# Substitutions in a minibinder against a DUF3783 domain-containing protein

The target is a DUF3783 domain-containing protein from Eubacteriales.

Target sequence: MREMVLYYNTVQNPNVAKLKGVLVRMGVRIKNITPEQVTQTVGYLAGIEGYPESEIPEVLPVIEEEMLVMRGFTSRRMDELLMNLRKAGVPKIALKAVVTESNCGWSFYHLYEEIREEHKKMSL

Starting binder: QFDFDSDDDEFLAQMFIALLYYYFENPKDKEAFKKERKEFAKILKENDLNPELFEADDDDDEDIDKFIELLIEFVKTYDGDDDFFKQLKKEIQ

Predicted complex (target, then binder):
Amino acid sequence: MREMVLYYNTVQNPNVAKLKGVLVRMGVRIKNITPEQVTQTVGYLAGIEGYPESEIPEVLPVIEEEMLVMRGFTSRRMDELLMNLRKAGVPKIALKAVVTESNCGWSFYHLYEEIREEHKKMSL
Amino acid sequence: QFDFDSDDDEFLAQMFIALLYYYFENPKDKEAFKKERKEFAKILKENDLNPELFEADDDDDEDIDKFIELLIEFVKTYDGDDDFFKQLKKEIQ
């Protein structure tokens, strides 16, 4: 299974370029998720067979935070990615997740809500 | 052919951008640039991709300048995030 990152970002800056540079130097593929794609399933966005494109609703929910969703990583490779991002001076990304069998059928927006709630609980 | 619909084309595009960014961080050190370009060619080989665009026959300063102009032209045509590319274009100018 090919290592891949679903990356959502609303702000472009040099840190984004550094992040993407780390990913490609590690051989990791990048799927740039757009605001128009947030209602698509995680499985569709990751290119997983069996997850067809969903119809786009008239009103799209909005994600205003950076997200990094990893597919096909071992625990060792995840640790290496996070270490390399730190070494490159990329600020910590608060909303991170791993693609799983249980979340593949979720919309990307649903995944965002779950991660955001989890992160919010840990900050309290 | 760069049809940015495939994961491999996006990967290659981001390698071009990363290499151009590396160049602007170290614009006077063309030996460091050649070394980094060779590392990118190695990464492409390790990922079963064609390294040809990152391999050069003769690496004198004029050849490197021509390659950088190719990278600049690619970035000018790449349909990515506007603000980042606007800033990068200003630094290239």

All structures here are models, and every effect on binding is a computed estimate that no experiment has checked.

## Step 1: F11A/A18G/L49F

With F11A/A18G/L49F, predicted binding is much weaker than for the starting design, which remains the template for further substitutions. Binder Phe11, on helix 1, lies against target Val24, Gly27, Val28 and Arg29, whereas binder Ala18 and Leu49 only graze the surface. The variant cannot be placed reliably. Losing the ring is a plausible cause, though glycine may also loosen the helix.

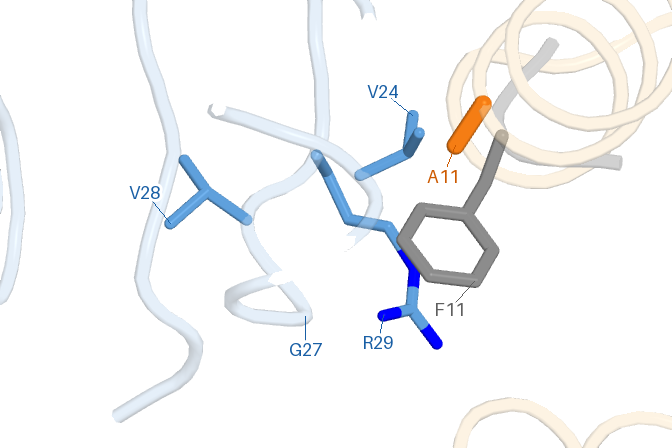
F11A, with the variant laid onto the earlier pose, shows the old side chain in gray, the new in orange and target Val24, Gly27, Val28 and Arg29 in blue. Throughout, dashed lines are the polar contacts of just the one model drawn; the text follows the consensus of the predictions, so the two can differ.

## Step 2: E36S/F84E

E36S/F84E comes out behind the template in the prediction. On binder helix 2, serine gives up the salt bridge from Glu36 to target Arg25. On helix 4, Phe84 touches target Gln12 and Ala17, while glutamate keeps only Ala17. Either loss could matter.

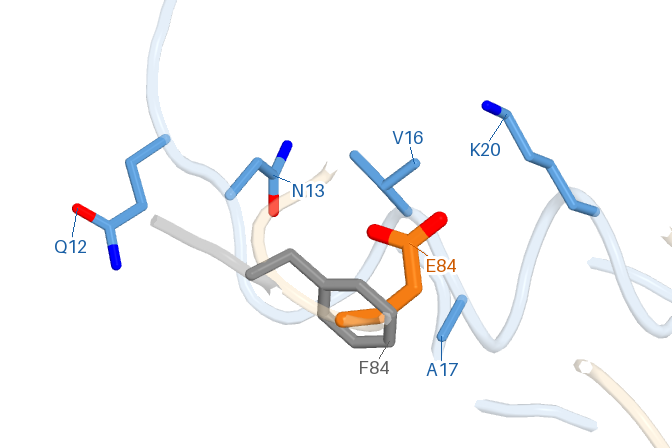
F84E beside target Gln12, Val16, Ala17 and Lys20.

## Step 3: I43A/F84Y

I43A/F84Y is expected to reduce affinity and is set aside. Binder Ala43 still meets target Arg25, and Tyr84 rests on target Val16, Ala17 and Lys20. Elsewhere, binder Asp82 gains target Lys20 and Asn32 as partners, while binder Gln14 and Glu10 respectively lose them. This exchange offers no clear explanation.

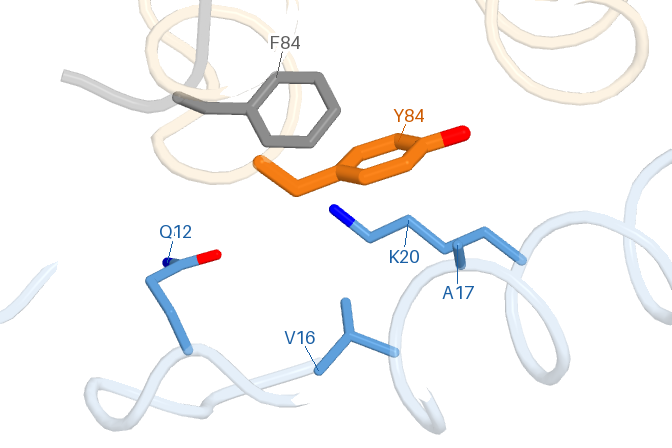
F84Y near target Gln12, Val16, Ala17 and Lys20, with the old binder laid onto the new pose.

## Step 4: D7E/Q14E

D7E/Q14E is predicted to stabilize the complex, and this variant becomes the template. Binder Asp7 lies against target Arg29 and pairs with Lys31; the longer Glu7 instead reaches target Arg2 and Arg71 and packs against Met4. Binder Glu14 keeps glutamine's contacts with target Lys20 and Ile30, adding a salt bridge to that lysine and a hydrogen bond to Asn32. Both glutamates seem suited to this basic surface, but their contributions cannot be separated.

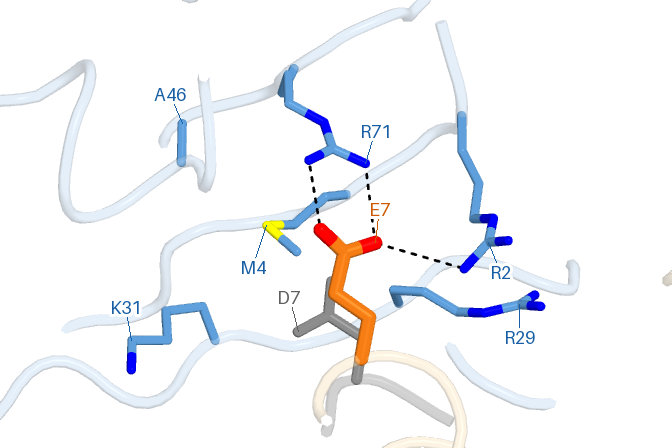
D7E among target Arg2, Met4, Arg29, Lys31 and Arg71.

## Step 5: F11T/F40L/D82N

The modelled interaction gets much weaker with F11T/F40L/D82N, so the template stands. Binder Thr11 hydrogen-bonds to the backbone of target Ile30 but retains only Arg29 from the ring's footprint. Binder Leu40 largely withdraws from target Arg25, and Asn82 exchanges a salt bridge with target Lys20 for contact with Gln12. New polar contacts apparently cannot repay the lost aromatic packing and charge pairing.

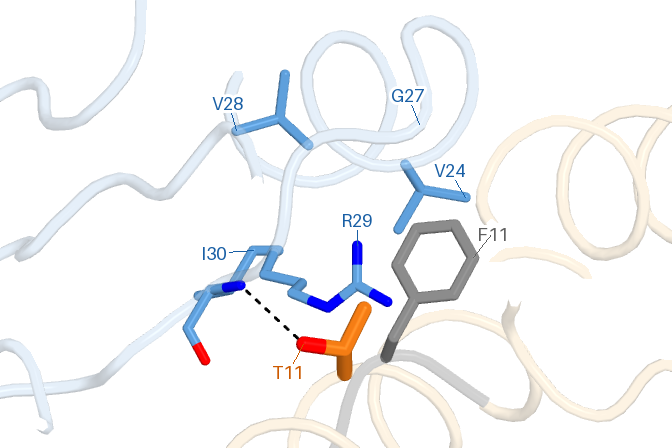
F11T against target Val24, Gly27, Val28, Arg29 and Ile30.

## Step 6: E7D/E14Q/P27G

Predicted binding is weaker for E7D/E14Q/P27G, and the template keeps its glutamates. Binder Asp7 returns to target Lys31, leaving Arg2, Met4 and Arg71, while binder Gln14 only skims target Lys20, Ile30 and Asn32. This agrees with step 4, although the substitution at binder loop position 27, which makes no lasting contact, could act indirectly.

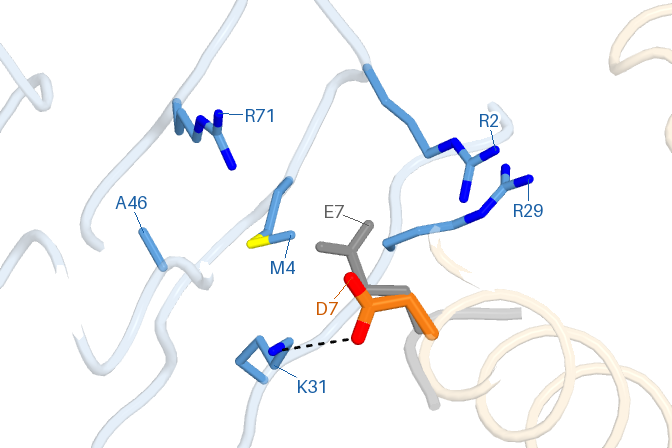
E7D with target Arg2, Met4, Arg29, Lys31 and Arg71.

## Step 7: F40I/F84E

F40I/F84E is predicted to destabilize the complex and is dropped. Binder Ile40 loses the ring's contact with target Arg25. Binder Phe84 by now covers target Val16, Ala17 and Lys20, and glutamate there loses Ala17. Binder Glu14 also lets go of target Ile30 and Asn32, suggesting that one or both rings help seat helix 1.

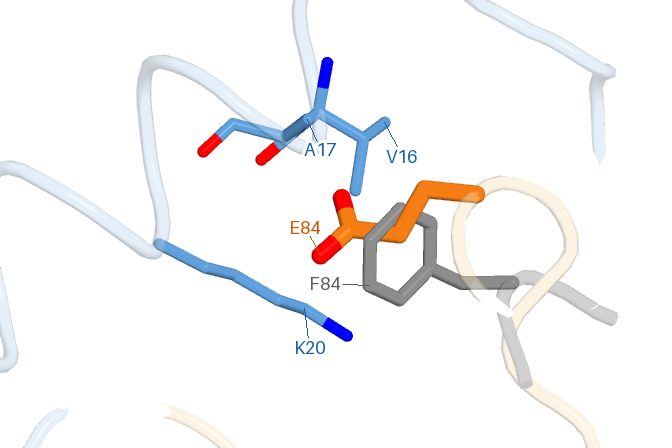
F84E facing target Val16, Ala17 and Lys20.

## Step 8: E10K/A18P

E10K/A18P falls far behind the template in the prediction, with no dependable placement of the binder. In the template, Glu10 hydrogen-bonds to target Asn32, and Ala18 brushes target Gly21 and Val24. Proline probably distorts helix 1, while lysine brings positive charge toward an already basic surface.

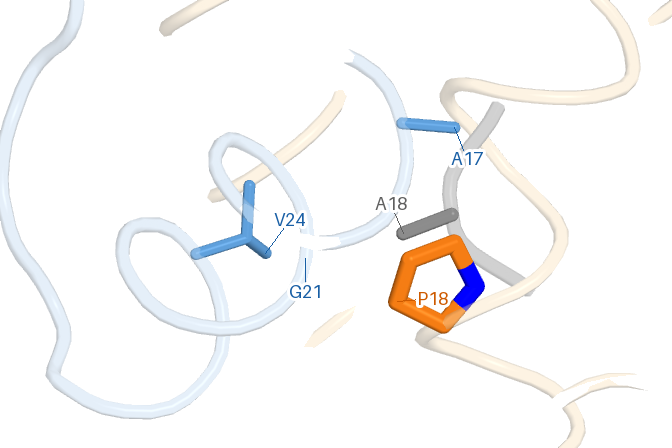
A18P near target Ala17, Gly21 and Val24.

## Step 9: N47Q/F85L

N47Q/F85L is expected to enhance affinity, and both substitutions enter the template. On binder helix 2, Gln47 preserves asparagine's hydrogen bond to target Arg29 while its packing moves from that arginine to Gly27. Binder Phe85 has only a glancing contact with target Asn32, and leucine has no stable partner. Glutamine's extra reach may be the benefit, but leucine could contribute through the binder's own packing.

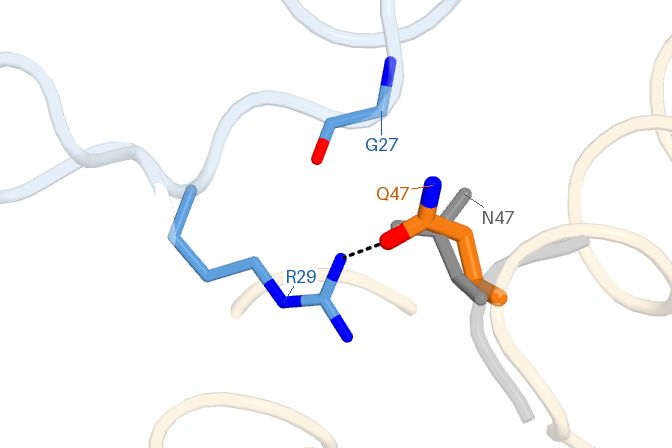
N47Q beside target Gly27 and Arg29.

## Step 10: E7M/F11M

E7M/F11M makes the modelled interaction much weaker and is discarded. Binder Met7 lies along target Arg29 and Lys31, without glutamate's salt bridge to Arg71. Binder Met11 keeps only target Gly27 from the patch under the ring, and binder Gln47 loses its hold on target Gly27 and Arg29. Hydrophobicity alone seems a poor replacement for a charge or a flat ring.

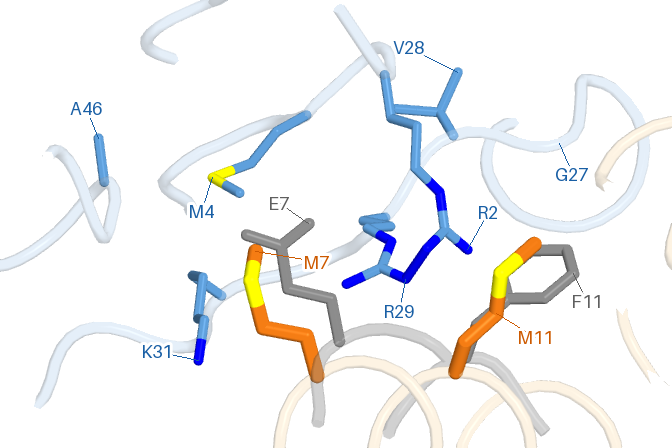
F11M and E7M with target Met4, Gly27, Val28, Arg29 and Lys31.

## Step 11: E7Q/E14K/F40W

For E7Q/E14K/F40W, predicted binding is far weaker than for the template. No trustworthy pose emerges, so only the old contacts guide interpretation. Binder Gln7 removes the charge that pairs with target Arg71, and Lys14 would confront target Lys20 with a like charge. Tryptophan may also be too bulky where binder Phe40 meets target Val24 and Arg25.

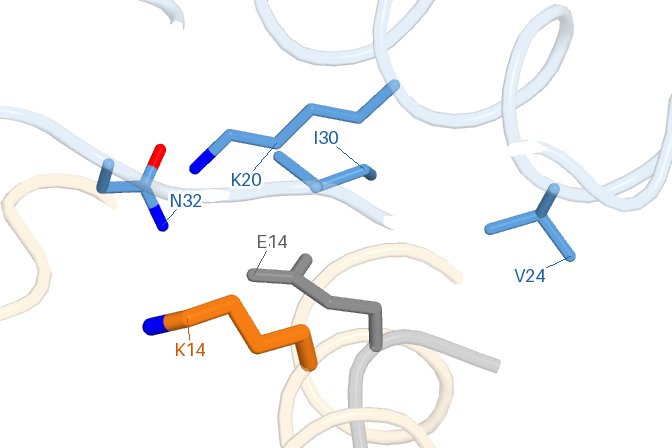
E14K near target Lys20, Val24, Ile30 and Asn32.

## Step 12: A18V/F40I

A18V/F40I comes out behind in the prediction, leaving the template unchanged. Binder Val18 reaches target Lys20, where alanine merely grazes target Val24. Binder Ile40, however, abandons target Val24 and Arg25. As in step 7, losing the ring looks costly, and it could mask any benefit from valine.

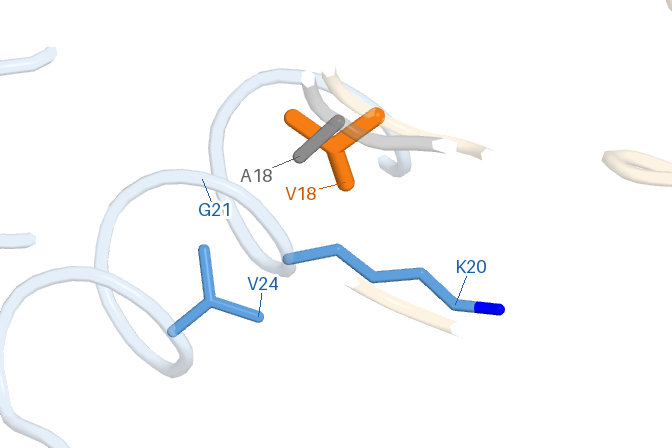
A18V opposite target Lys20, Gly21 and Val24.

## Step 13: E7W/D83W

E7W/D83W is expected to reduce affinity sharply and is not kept. Binder Trp7 spreads over target Met4, Arg29 and Lys31, and Trp83 over target Thr10, Val11 and Gln12, a stretch that aspartate hardly reaches. Despite the added packing, the salt bridge to target Arg71 is gone and the binder is less acidic, which may explain the result.

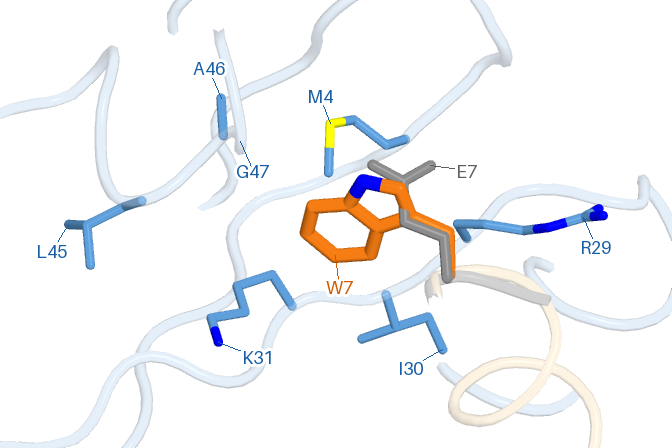
E7W against target Met4, Arg29, Ile30 and Lys31.

## Step 14: E14L/Q47H/D82Q

Predicted binding is essentially unchanged by E14L/Q47H/D82Q, so the template stays. Binder Leu14 trades glutamate's polar links for packing against target Val24 while keeping Ile30, and binder His47 reproduces glutamine's contacts with target Gly27 and Arg29. Binder Gln82 disengages, but neighboring Asp81 takes over the salt bridge to target Lys20. These compensations may be why the losses are tolerated.

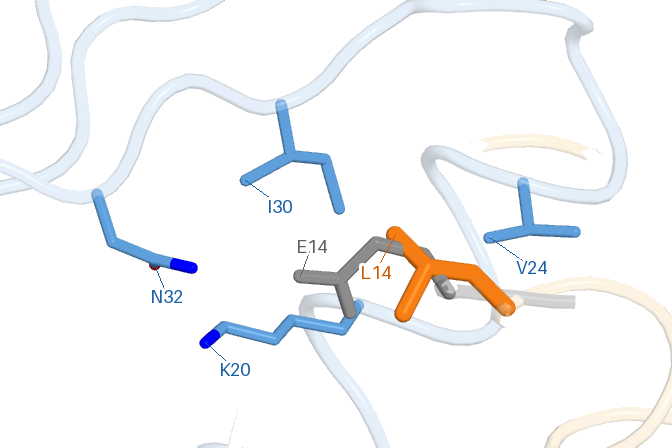
E14L among target Lys20, Val24, Ile30 and Asn32.

## Step 15: A18V/Y22E/I43V

The modelled interaction gets stronger with A18V/Y22E/I43V, which becomes the template. Binder Val18 fills out against target Lys20, Gly21 and Val24. A helical turn along, Glu22 forms a salt bridge with target Arg25, where tyrosine has no regular partner. Binder Val43 retains isoleucine's contact with that arginine. Unlike in step 12, valine arrives with binder Phe40 intact; its packing and the new charge pair are both plausible contributors.

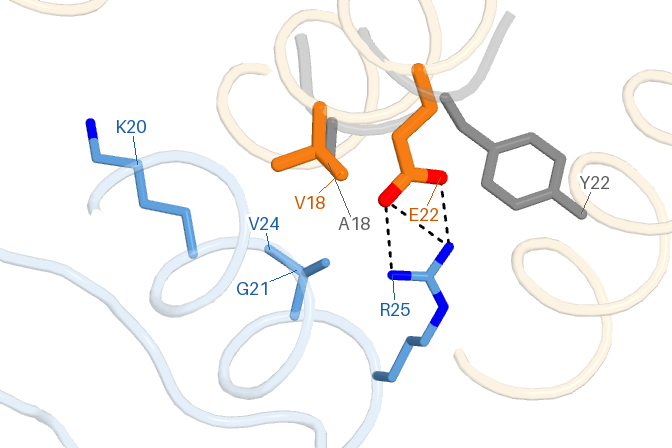
A18V and Y22E with target Lys20, Gly21, Val24 and Arg25.

## Step 16: F11Y/E22D

F11Y/E22D comes out about level in the prediction and is not adopted. Binder Tyr11 keeps the whole phenylalanine footprint and adds a hydrogen bond to the backbone of target Val24. The shorter binder Asp22 loses the salt bridge to target Arg25, but binder Glu39 supplies one. Both the ring and the charge pairing survive, which probably explains the tie.

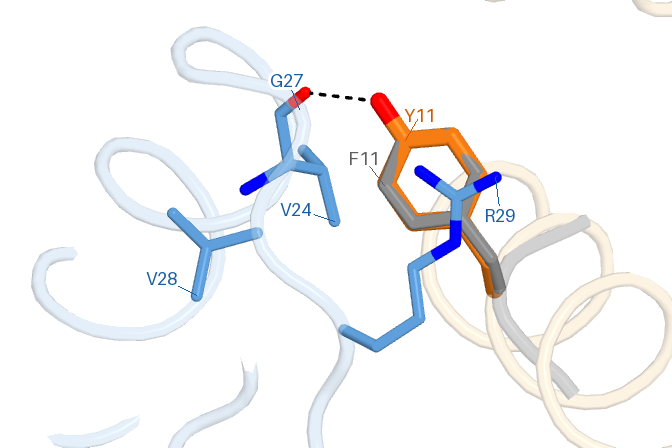
F11Y over target Val24, Gly27, Val28 and Arg29.

## Step 17: D48N/D81G

D48N/D81G is predicted to destabilize the complex relative to the template. Both are binder loop positions, and their only direct contact, a faint one from Asp81 to target Thr34, disappears. Neighboring binder Asp82 loses target Lys20 and Asn32. The effect therefore looks indirect, perhaps through a more flexible loop or reduced negative charge.

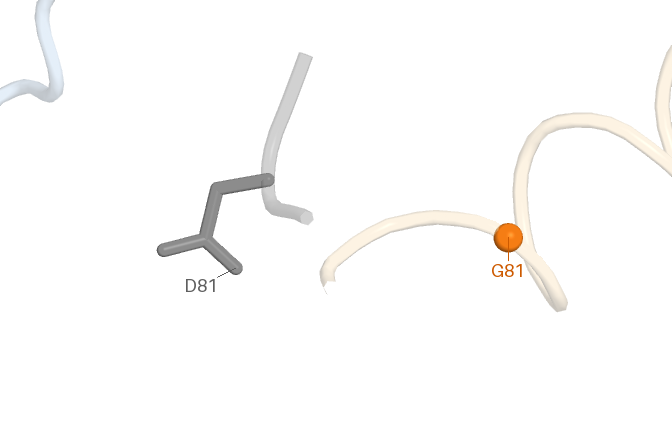
D81G, with the old binder laid onto the new pose and no target residue close enough to draw.

## Step 18: E25G/F84E/K86I

With E25G/F84E/K86I, predicted binding is much weaker, and the template is retained. Binder Glu84 forms a salt bridge with target Lys20 but surrenders the ring's packing across Val16, Ala17 and Lys20. Binder positions 25 and 86 make no persistent target contact before or after. Glycine may nevertheless loosen helix 1, since binder Val18 loses target Val24 and binder Glu22 loses its salt bridge to target Arg25.

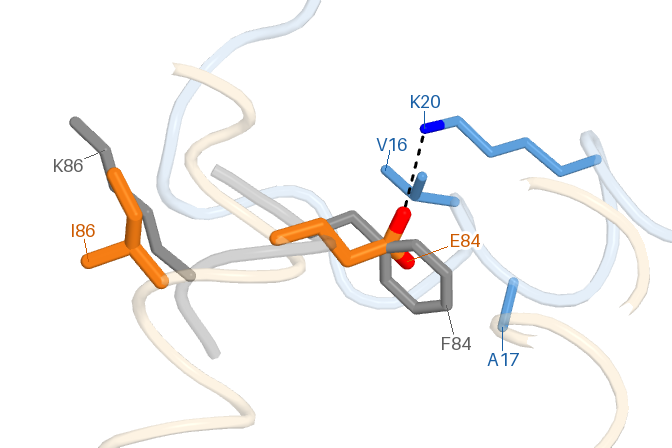
F84E and K86I shown with target Val16, Ala17 and Lys20.

## The final design and what the target wants

The best design is the template from step 15, carrying D7E/Q14E/A18V/Y22E/I43V/N47Q/F85L. Its predicted binding is much stronger than that of the starting binder, and its interface is modelled with confidence.

Final binder: QFDFDSEDDEFLAEMFIVLLYEYFENPKDKEAFKKERKEFAKVLKEQDLNPELFEADDDDDEDIDKFIELLIEFVKTYDGDDDFLKQLKKEIQ

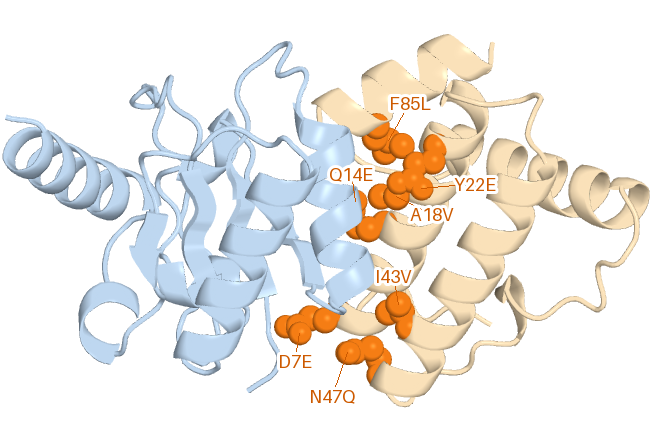
The whole final complex, with the target pale blue, the binder pale orange and side chains that differ from the start as orange spheres.

The predictions favor aromatic packing surrounded by acidic side chains. Binder position 11 suits phenylalanine or tyrosine over target Val24, Gly27, Val28 and Arg29. Binder Phe40 covers target Val24 and Arg25, and binder Phe84 covers target Val16, Ala17 and Lys20. Every variant that removes one of these rings fares worse, although always alongside other substitutions. Valine fits at binder position 18, opposite target Gly21, and glutamine at 47 reaches target Gly27 and Arg29, as does histidine.

Around this packing, the models favor carboxylates facing the target's basic residues: binder Glu7 with target Arg71, Asp8 with target Arg2 and Arg29, Glu10 with target Lys31, Glu14 and Asp82 with target Lys20, and Glu22 and Glu36 with target Arg25. Some pairs appear replaceable when another acid steps in, and position 14 accepts leucine in that setting.

The predictions argue against uncharged residues at binder position 7, lysine at 10 or 14, glutamate at 84, and glycine or proline within helix 1. Even loop aspartates that scarcely meet the target may be worth keeping.